The target was a bacterial polymerase nucleotidyl transferase domain-containing protein, with the sequence: MKGYFTMPLNQLMKILKSLEYEVHRKYKAELKGIFGSHAREEASGSSDIDLLVESDNGATLLDLSELGNFLEEKLERKVDLVCQSTLLEEIRPYIYNDLVLL

The starting nanobody, numbered sequentially along its chain, was: QLQLVESGGGLVQAGGSMRLSCAASGSISGYQMGWHRQAPGKQRELVAAILGGSIFYDDSVKGRFTISRDNTKNTVYLQMNSLKVEDTAVYYCARREDYDASRTYWGQGTQVTVSS

A model of the two together, with the target as the first chain:
């Protein structure tokens, strides 16, 4: 029985950079960075991949939901998307202090 | 051992401008460079970061602050315009190692004080 496998940060960045064009074109979003346990290299096999994104003008909530599904399929991991423009001010330090730019 | 030295801080009136510089004792090319700030009683917060062609700004400074770098001089800059009293803080330069957040190098910080 295999347990959970973590993805190294450099591999995660490489995959996400390879998807940037499709993310922008199909889902009207820009991948801004990685935060949380993966950015700190502390992730376990059960850790979500935490991504900061920004939606282009004209993007809908459906675009964001479909982007989440797309990324989960490509990464074979749970993905948590946070949109920069909707961040509450008091939680920003917890996201931004770990942020690794894409 | 990498050293980061911030300069350019000081006292400025609200509405004014100030440029911070961060001189590195080694290469900054290929590394994520950032400016963070810490106001009294608050957590240190990321203000701006740059990696290659990617730039990030916190929403509270977007449109007023500009991060830039000169790789040939190993120097990172923060141009701060339309300064507000709320921008008062110690500003720290940081270089993140590529794959280990525990290896962030920090400068000693430079005080920026914005008076009304």
């Amino acid at each position: 029985m295999k347990g959970y496998f973590t993805m190294p940060l450099n591999q995660l960045m490489k995959i996400l950079k390879s998807l940037e064009y499709e993310v922008h074109r199909k889902y009207k979003a820009e991948l801004k960075g990685i935060f949380g346990s993966h950015a700190r290299e502390e992730a376990s096999g059960s850790s979500d991949i935490d991504l900061l994104v920004e939606s282009d003008n004209g993007a809908t909530l459906l675009d964001l939901s479909e982007l989440g599904n797309f990324l989960e399929e490509k990464l074979e991991r749970k993905v948590d998307l946070v949109c920069q423009s909707t961040l509450l001010e008091e939680i920003r330090p917890y996201i931004y202090n770990d942020l690794v730019l894409l | 051992q990498l050293q980061l030295v911030e300069s350019g801080g000081g006292l400025v009136q609200a509405g004014g401008s100030m440029r911070l510089s961060c001189a590195a004792s080694g290469s900054i090319s290929g590394y994520q460079m950032g400016w963070h700030r810490q106001a009294p009683g608050k957590q240190r917060e990321l203000v701006a970061a740059i990696l290659g062609g990617s730039i990030f700004y916190d929403d509270s400074v977007k449109g007023r602050f500009t991060i830039s770098r000169d790789n040939t001089k190993n120097t990172v800059y923060l141009q701060m315009n339309s300064l507000k009293v709320e921008d008062t803080a110690v500003y720290y330069c940081a270089r993140r190692e590529d794959y280990d957040a525990s290896r962030t190098y920090w400068g000693q910080g430079t005080q920026v004080t914005v008076s009304s």

All structures and binding effects described here were computed and would need experimental confirmation.

The first design introduced Ser54Asp and Phe56Pro into the nanobody's CDR2. Ser54 had contacted target Leu101 and Leu102, while Phe56 lay against target Gln84, Tyr96, Leu99 and Leu101. Predicted affinity came out far behind the starting reference. No reliable pose emerged, plausibly because proline removed a broad aromatic contact and constrained the backbone.

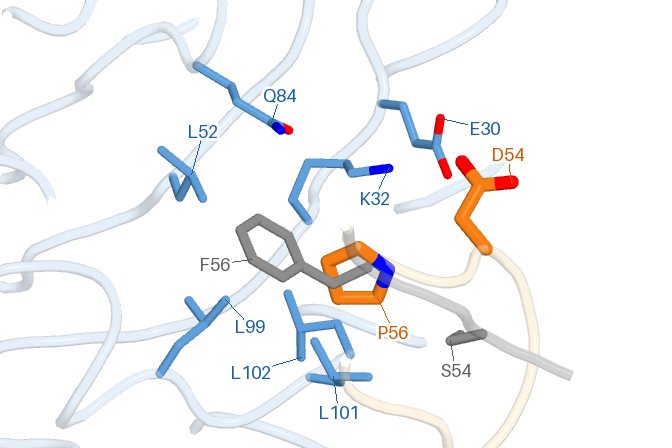
Ser54Asp and Phe56Pro overlaid on the reference pose near target Leu99 and Leu101, with old side chains gray, new ones orange and target residues blue. Each close-up shows one of several predicted models, with close polar atoms joined by dashes; a bond that most other predictions lack is treated as absent in the text.

Arg96Asn and Asp100Arg altered CDR3, where Arg96 had hydrogen-bonded to the target's Ala39 backbone and touched its Val100, and Asp100 had grazed target Glu41. The modeled interaction lost much of its strength. With no dependable pose, neither substitution could be singled out.

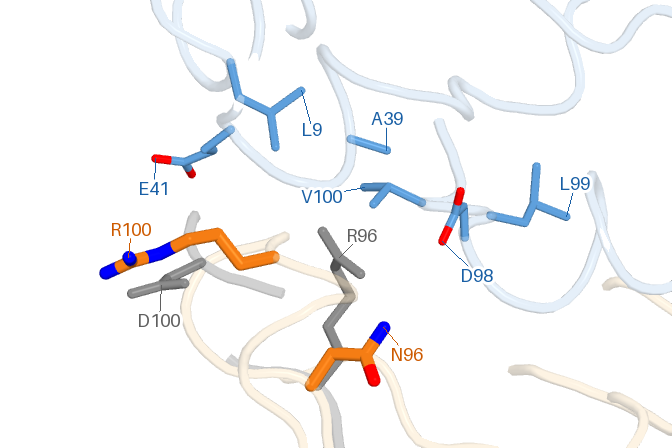
Arg96Asn and Asp100Arg near target Ala39, Glu41 and Val100.

Ile50Val and Phe56Arg changed a residue that skimmed target Leu101 and the ring beside target Tyr96 and Leu99. Modeling suggested a large loss of affinity. The binder could not be placed reliably, perhaps because a charge suited this mostly nonpolar patch poorly.

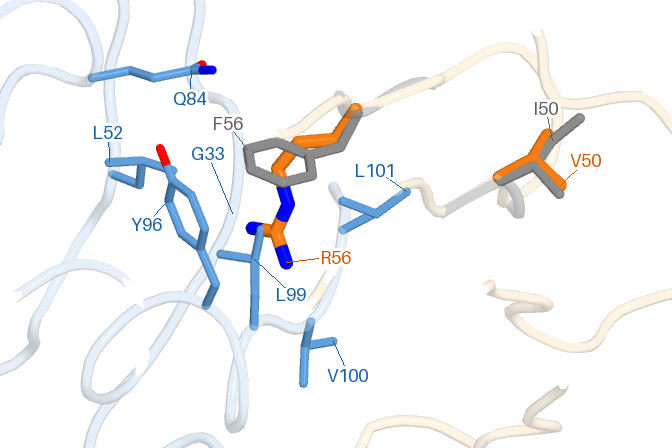
Ile50Val and Phe56Arg overlaid on the reference pose near target Tyr96, Leu99 and Leu101.

Ser54Asn and Tyr99Trp replaced the serine bonded to the target's Leu102 backbone and the tyrosine resting on its Asn10. When they were modeled, the complex was strongly destabilized. Both side chains grew, so crowding was possible, but no credible pose remained to show it.

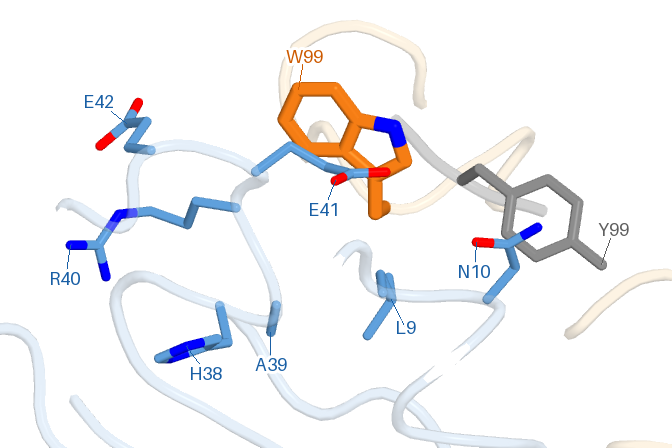
Tyr99Trp overlaid on the reference pose near target Leu9, Asn10 and Glu41.

The next design combined Leu51Arg and Tyr99Asn, at residues that touched target Leu101 and Asn10, respectively. The model suggested enhanced recognition, and this design became the reference. Arg51 lay against target Met13 and Leu101 and hydrogen-bonded to the latter's backbone, while Asn99 hydrogen-bonded to target Asn10. Adding polar bonds while preserving packing probably helped, although the two contributions were not separated.

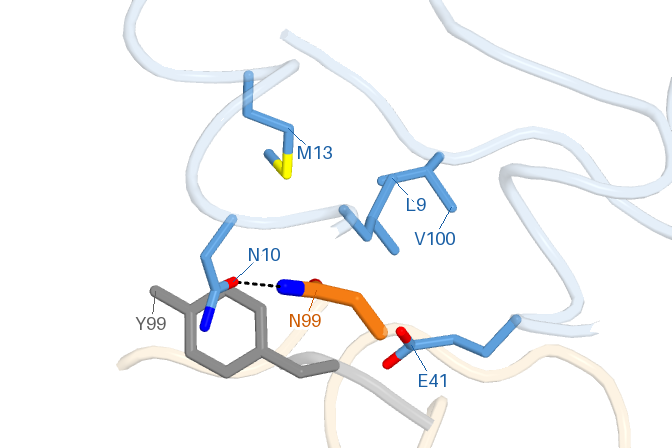
Tyr99Asn near target Asn10 and Met13.

Arg96Lys and Asp100Tyr replaced the arginine bonded to target Ala39 and an aspartate with no stable partner. Per the model, affinity probably changed little, and the reference was kept. Tyr100 met target Leu9 and Met13, possibly offsetting the weaker contacts of Lys96, which only brushed target Asn97 to Leu99.

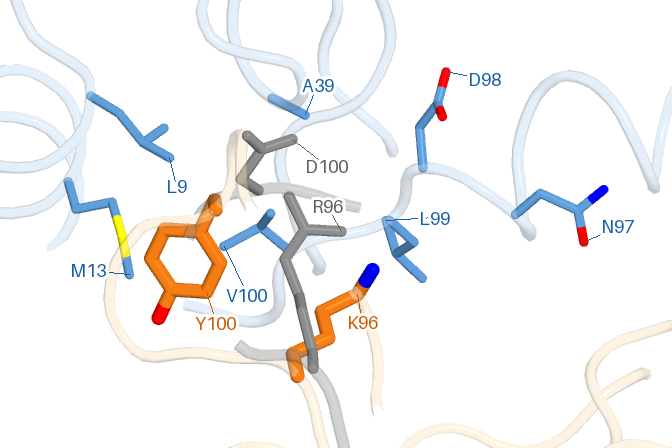
Arg96Lys and Asp100Tyr near target Leu9, Met13 and Ala39.

Arg51Thr and Phe56Leu changed the arginine contacting target Met13 and Leu101 and the ring on the nonpolar patch. Predicted affinity came out behind the reference. Leu56 kept the ring's partners and added target Lys32, but Thr51 lost Met13 and the backbone bond. Shorter reach at 51 or poorer packing at 56 may have outweighed new contacts nearby.

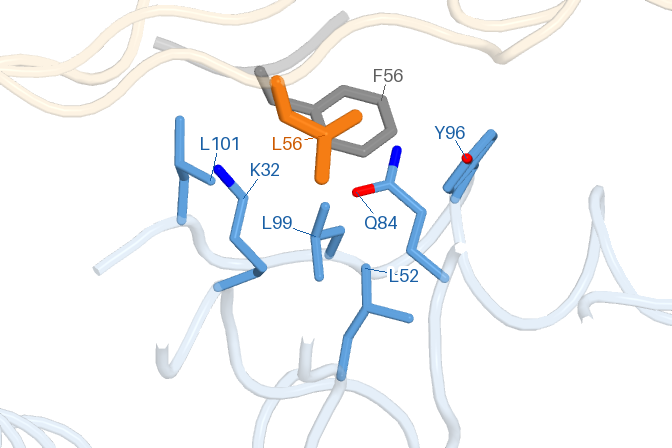
Phe56Leu near target Lys32, Tyr96 and Leu101.

Ala49Trp and Asp100Gln replaced an alanine nestled against target Leu101 and the unengaged aspartate. The computed interaction was far weaker than that of the reference. No convincing pose was found, suggesting that tryptophan might not fit where a methyl group had sat.

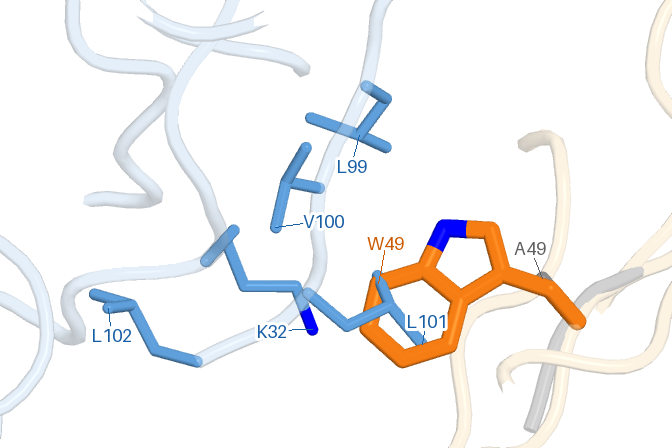
Ala49Trp overlaid on the reference pose near target Leu99 and Leu101.

Ser54Lys and Asn99Phe altered residues hydrogen-bonded to the target's Leu102 backbone and Asn10, respectively. Modeling suggested that the binder roughly retained its affinity, so the reference stood. Lys54 formed a salt bridge with target Glu20, Phe99 leaned on target Asn10, and the binder's Arg44 backbone bonded to target Asn97, apparently compensating for the lost bonds.

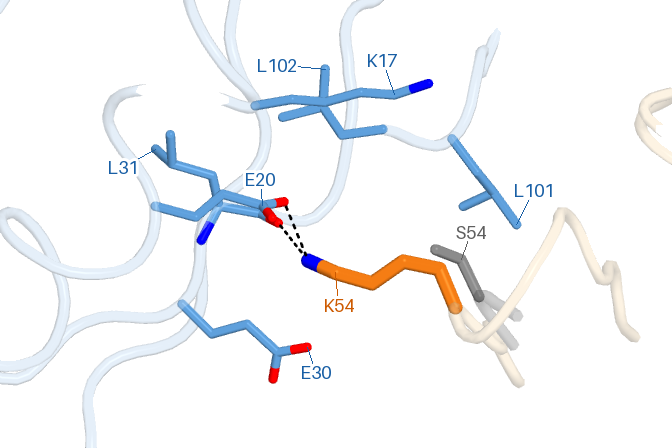
Ser54Lys near target Lys17, Glu20 and Leu102.

Arg96Lys was then paired with Asp100Ser, again changing the arginine contacting target Ala39 and Val100 and the unpartnered aspartate. The modeled complex was stabilized, and both substitutions were carried forward. Lys96 bonded to the target's Asn97 backbone and Ser100 touched its Glu41, while binder Asp58 and Ala101 gained hydrogen bonds to target Tyr96 and Ala39. Since Lys96 with Tyr100 had brought no gain, the small serine perhaps let the loop settle better.

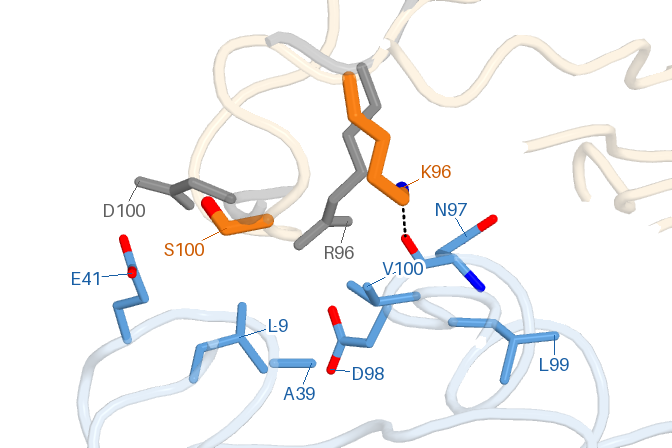
Arg96Lys and Asp100Ser near target Ala39, Glu41 and Asn97.

Asn99Tyr and Ser100Asp restored starting residues where Asn99 now grazed target Leu9 and Val100 and Ser100 touched target Glu41. The model suggested that this hindered recognition. Tyr99 reached target Leu9 and Met13, but Asp100 disengaged and the new bonds of binder Asp58 and Ala101 disappeared. Repulsion between Asp100 and target Glu41 was a plausible cause.

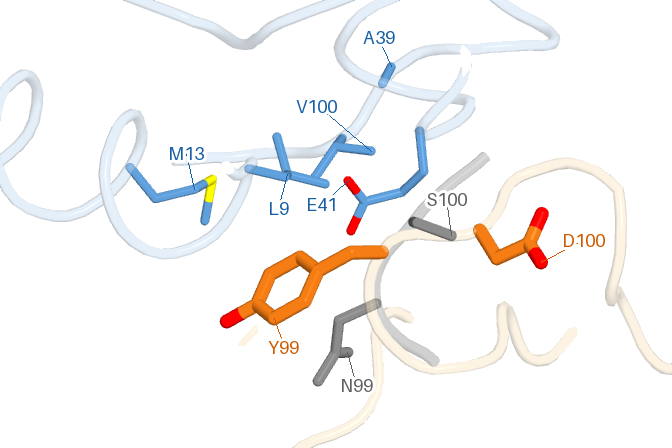
Asn99Tyr and Ser100Asp near target Leu9, Met13 and Glu41.

Ser102Pro and Arg103Tyr came next in CDR3, where Ser102 had skimmed target Ala39 and Arg40 and Arg103 had no lasting contact. Per the model, they probably boosted affinity, and the design became the reference. Pro102 had no stable partner and Tyr103 only brushed target Asn97, so the effect seemed indirect, perhaps through loop shape. Binder Arg51, Phe56 and Asn99 gained contacts with target Leu102, Leu52 and Asn10, respectively, although binder Ala49, Lys96 and Ala101 lost others.

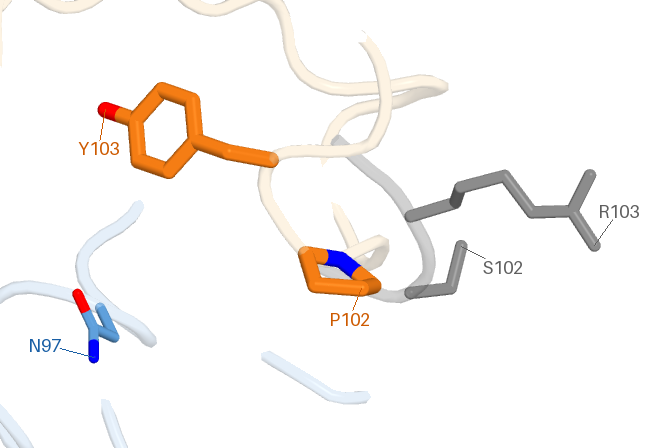
Ser102Pro and Arg103Tyr near target Asn97, with the earlier binder overlaid on the new pose.

Lys96Arg and Asp98Arg replaced a lysine lightly touching target Asn97 to Val100 and an aspartate without a steady contact. Predicted affinity fell behind the reference. Arg96 bonded to the target backbone at Asn97 and Leu99 and Arg98 stayed unengaged, so the contacts did not explain the decline.

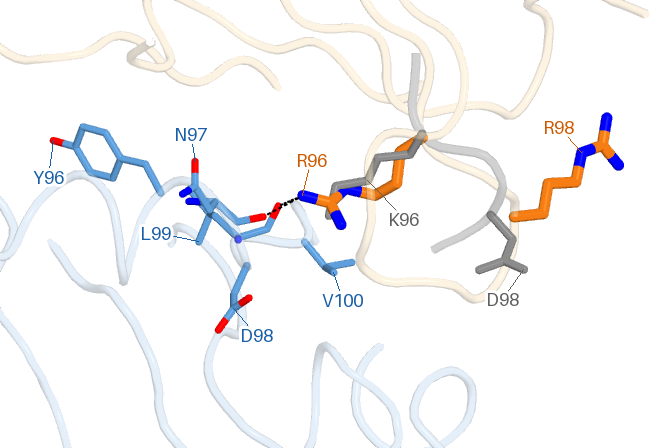
Lys96Arg and Asp98Arg near target Asn97 and Leu99.

Asp58Tyr and Lys96Leu changed the same lysine and a CDR2 aspartate that had a salt bridge to target Arg92 and a hydrogen bond to target Tyr96. The modeled interaction kept about the same strength, leaving the reference unchanged. Tyr58 lay against both partners and bonded to target Glu89, while Leu96 made little contact. New framework contacts, including a salt bridge from binder Asp59 to target Arg92, may have balanced losses elsewhere.

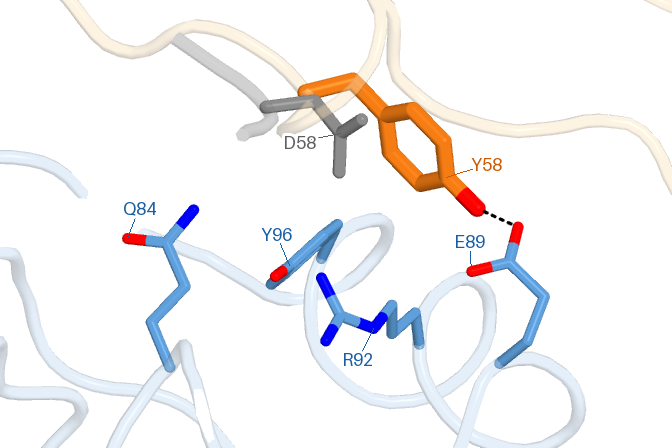
Asp58Tyr near target Glu89, Arg92 and Tyr96.

Lys96Glu and Asn99Pro replaced the loosely engaged lysine and the asparagine contacting target Asn10 and Met13. Modeling suggested a steep loss of affinity, with no trustworthy pose. Proline could not supply asparagine's side-chain hydrogen bond, and glutamate may have been repelled by target Asp98.

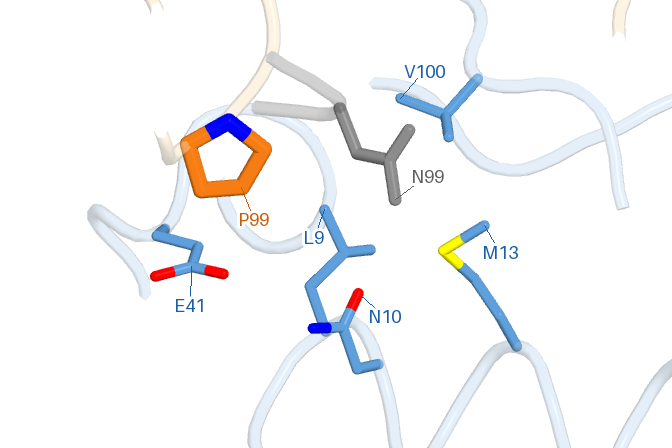
Asn99Pro overlaid on the reference pose near target Asn10 and Met13.

Lys96Arg and Ser100Asp reverted that lysine and the serine resting on target Arg40 and Glu41. When they were modeled, the complex was greatly destabilized. Arg96 regained target Ala39 and Val100, but Asp100 disengaged, binder Arg51 lost its bonds to the target backbone, and binder Phe56 left target Leu52. The CDR3 changes thus appeared to disturb the seating of CDR2.

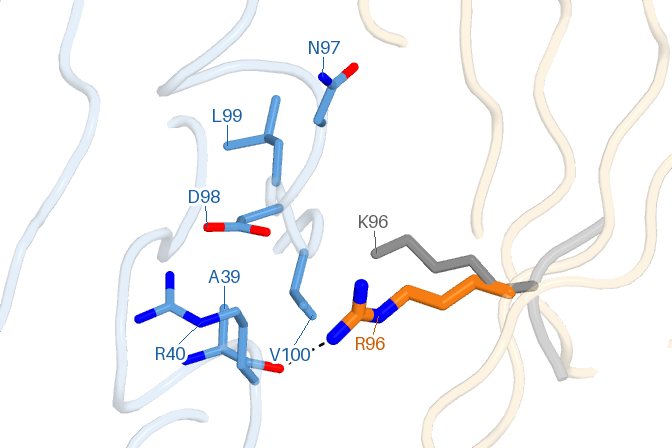
Lys96Arg near target Ala39, Arg40 and Val100.

The best design overall, predicted to bind far better than the start, carried Leu51Arg, Arg96Lys, Tyr99Asn, Asp100Ser, Ser102Pro and Arg103Tyr: QLQLVESGGGLVQAGGSMRLSCAASGSISGYQMGWHRQAPGKQRELVAAIRGGSIFYDDSVKGRFTISRDNTKNTVYLQMNSLKVEDTAVYYCARKEDNSAPYTYWGQGTQVTVSS

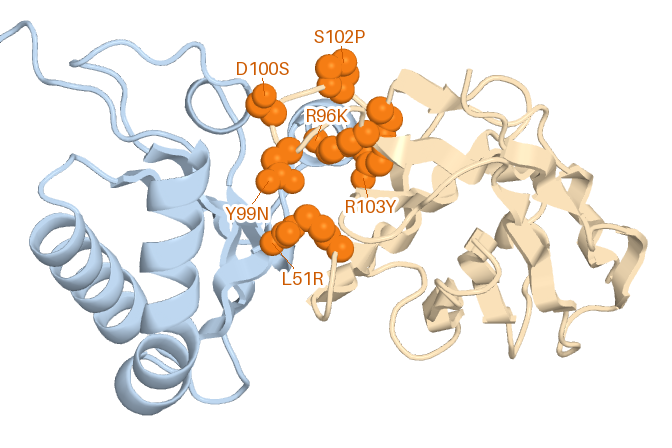
The final complex, with the target pale blue, the binder pale orange and side chains differing from the start as orange spheres.

The predictions favored a binder that covered the target's Tyr96, Leu99 and Leu101 patch and hydrogen-bonded to the adjoining backbone. On the binder, this meant an aromatic Phe56 alongside hydrophobic Leu46, with the long polar side chains of Gln32 and Arg51 reaching that backbone. Binder Asp58 engaged target Arg92 and Tyr96, although tyrosine was tolerated there. In CDR3, the predictions favored Lys96, Asn99 bonded to target Asn10, a small neutral residue at 100 beside target Glu41, and the Pro102 and Tyr103 pair.

They disfavored designs that replaced binder Phe56 or placed tryptophan at 49, glutamate at 96 or proline at 99, as well as those restoring Arg96 or Asp100. Because substitutions were always made in pairs, these preferences at single positions remained inferences.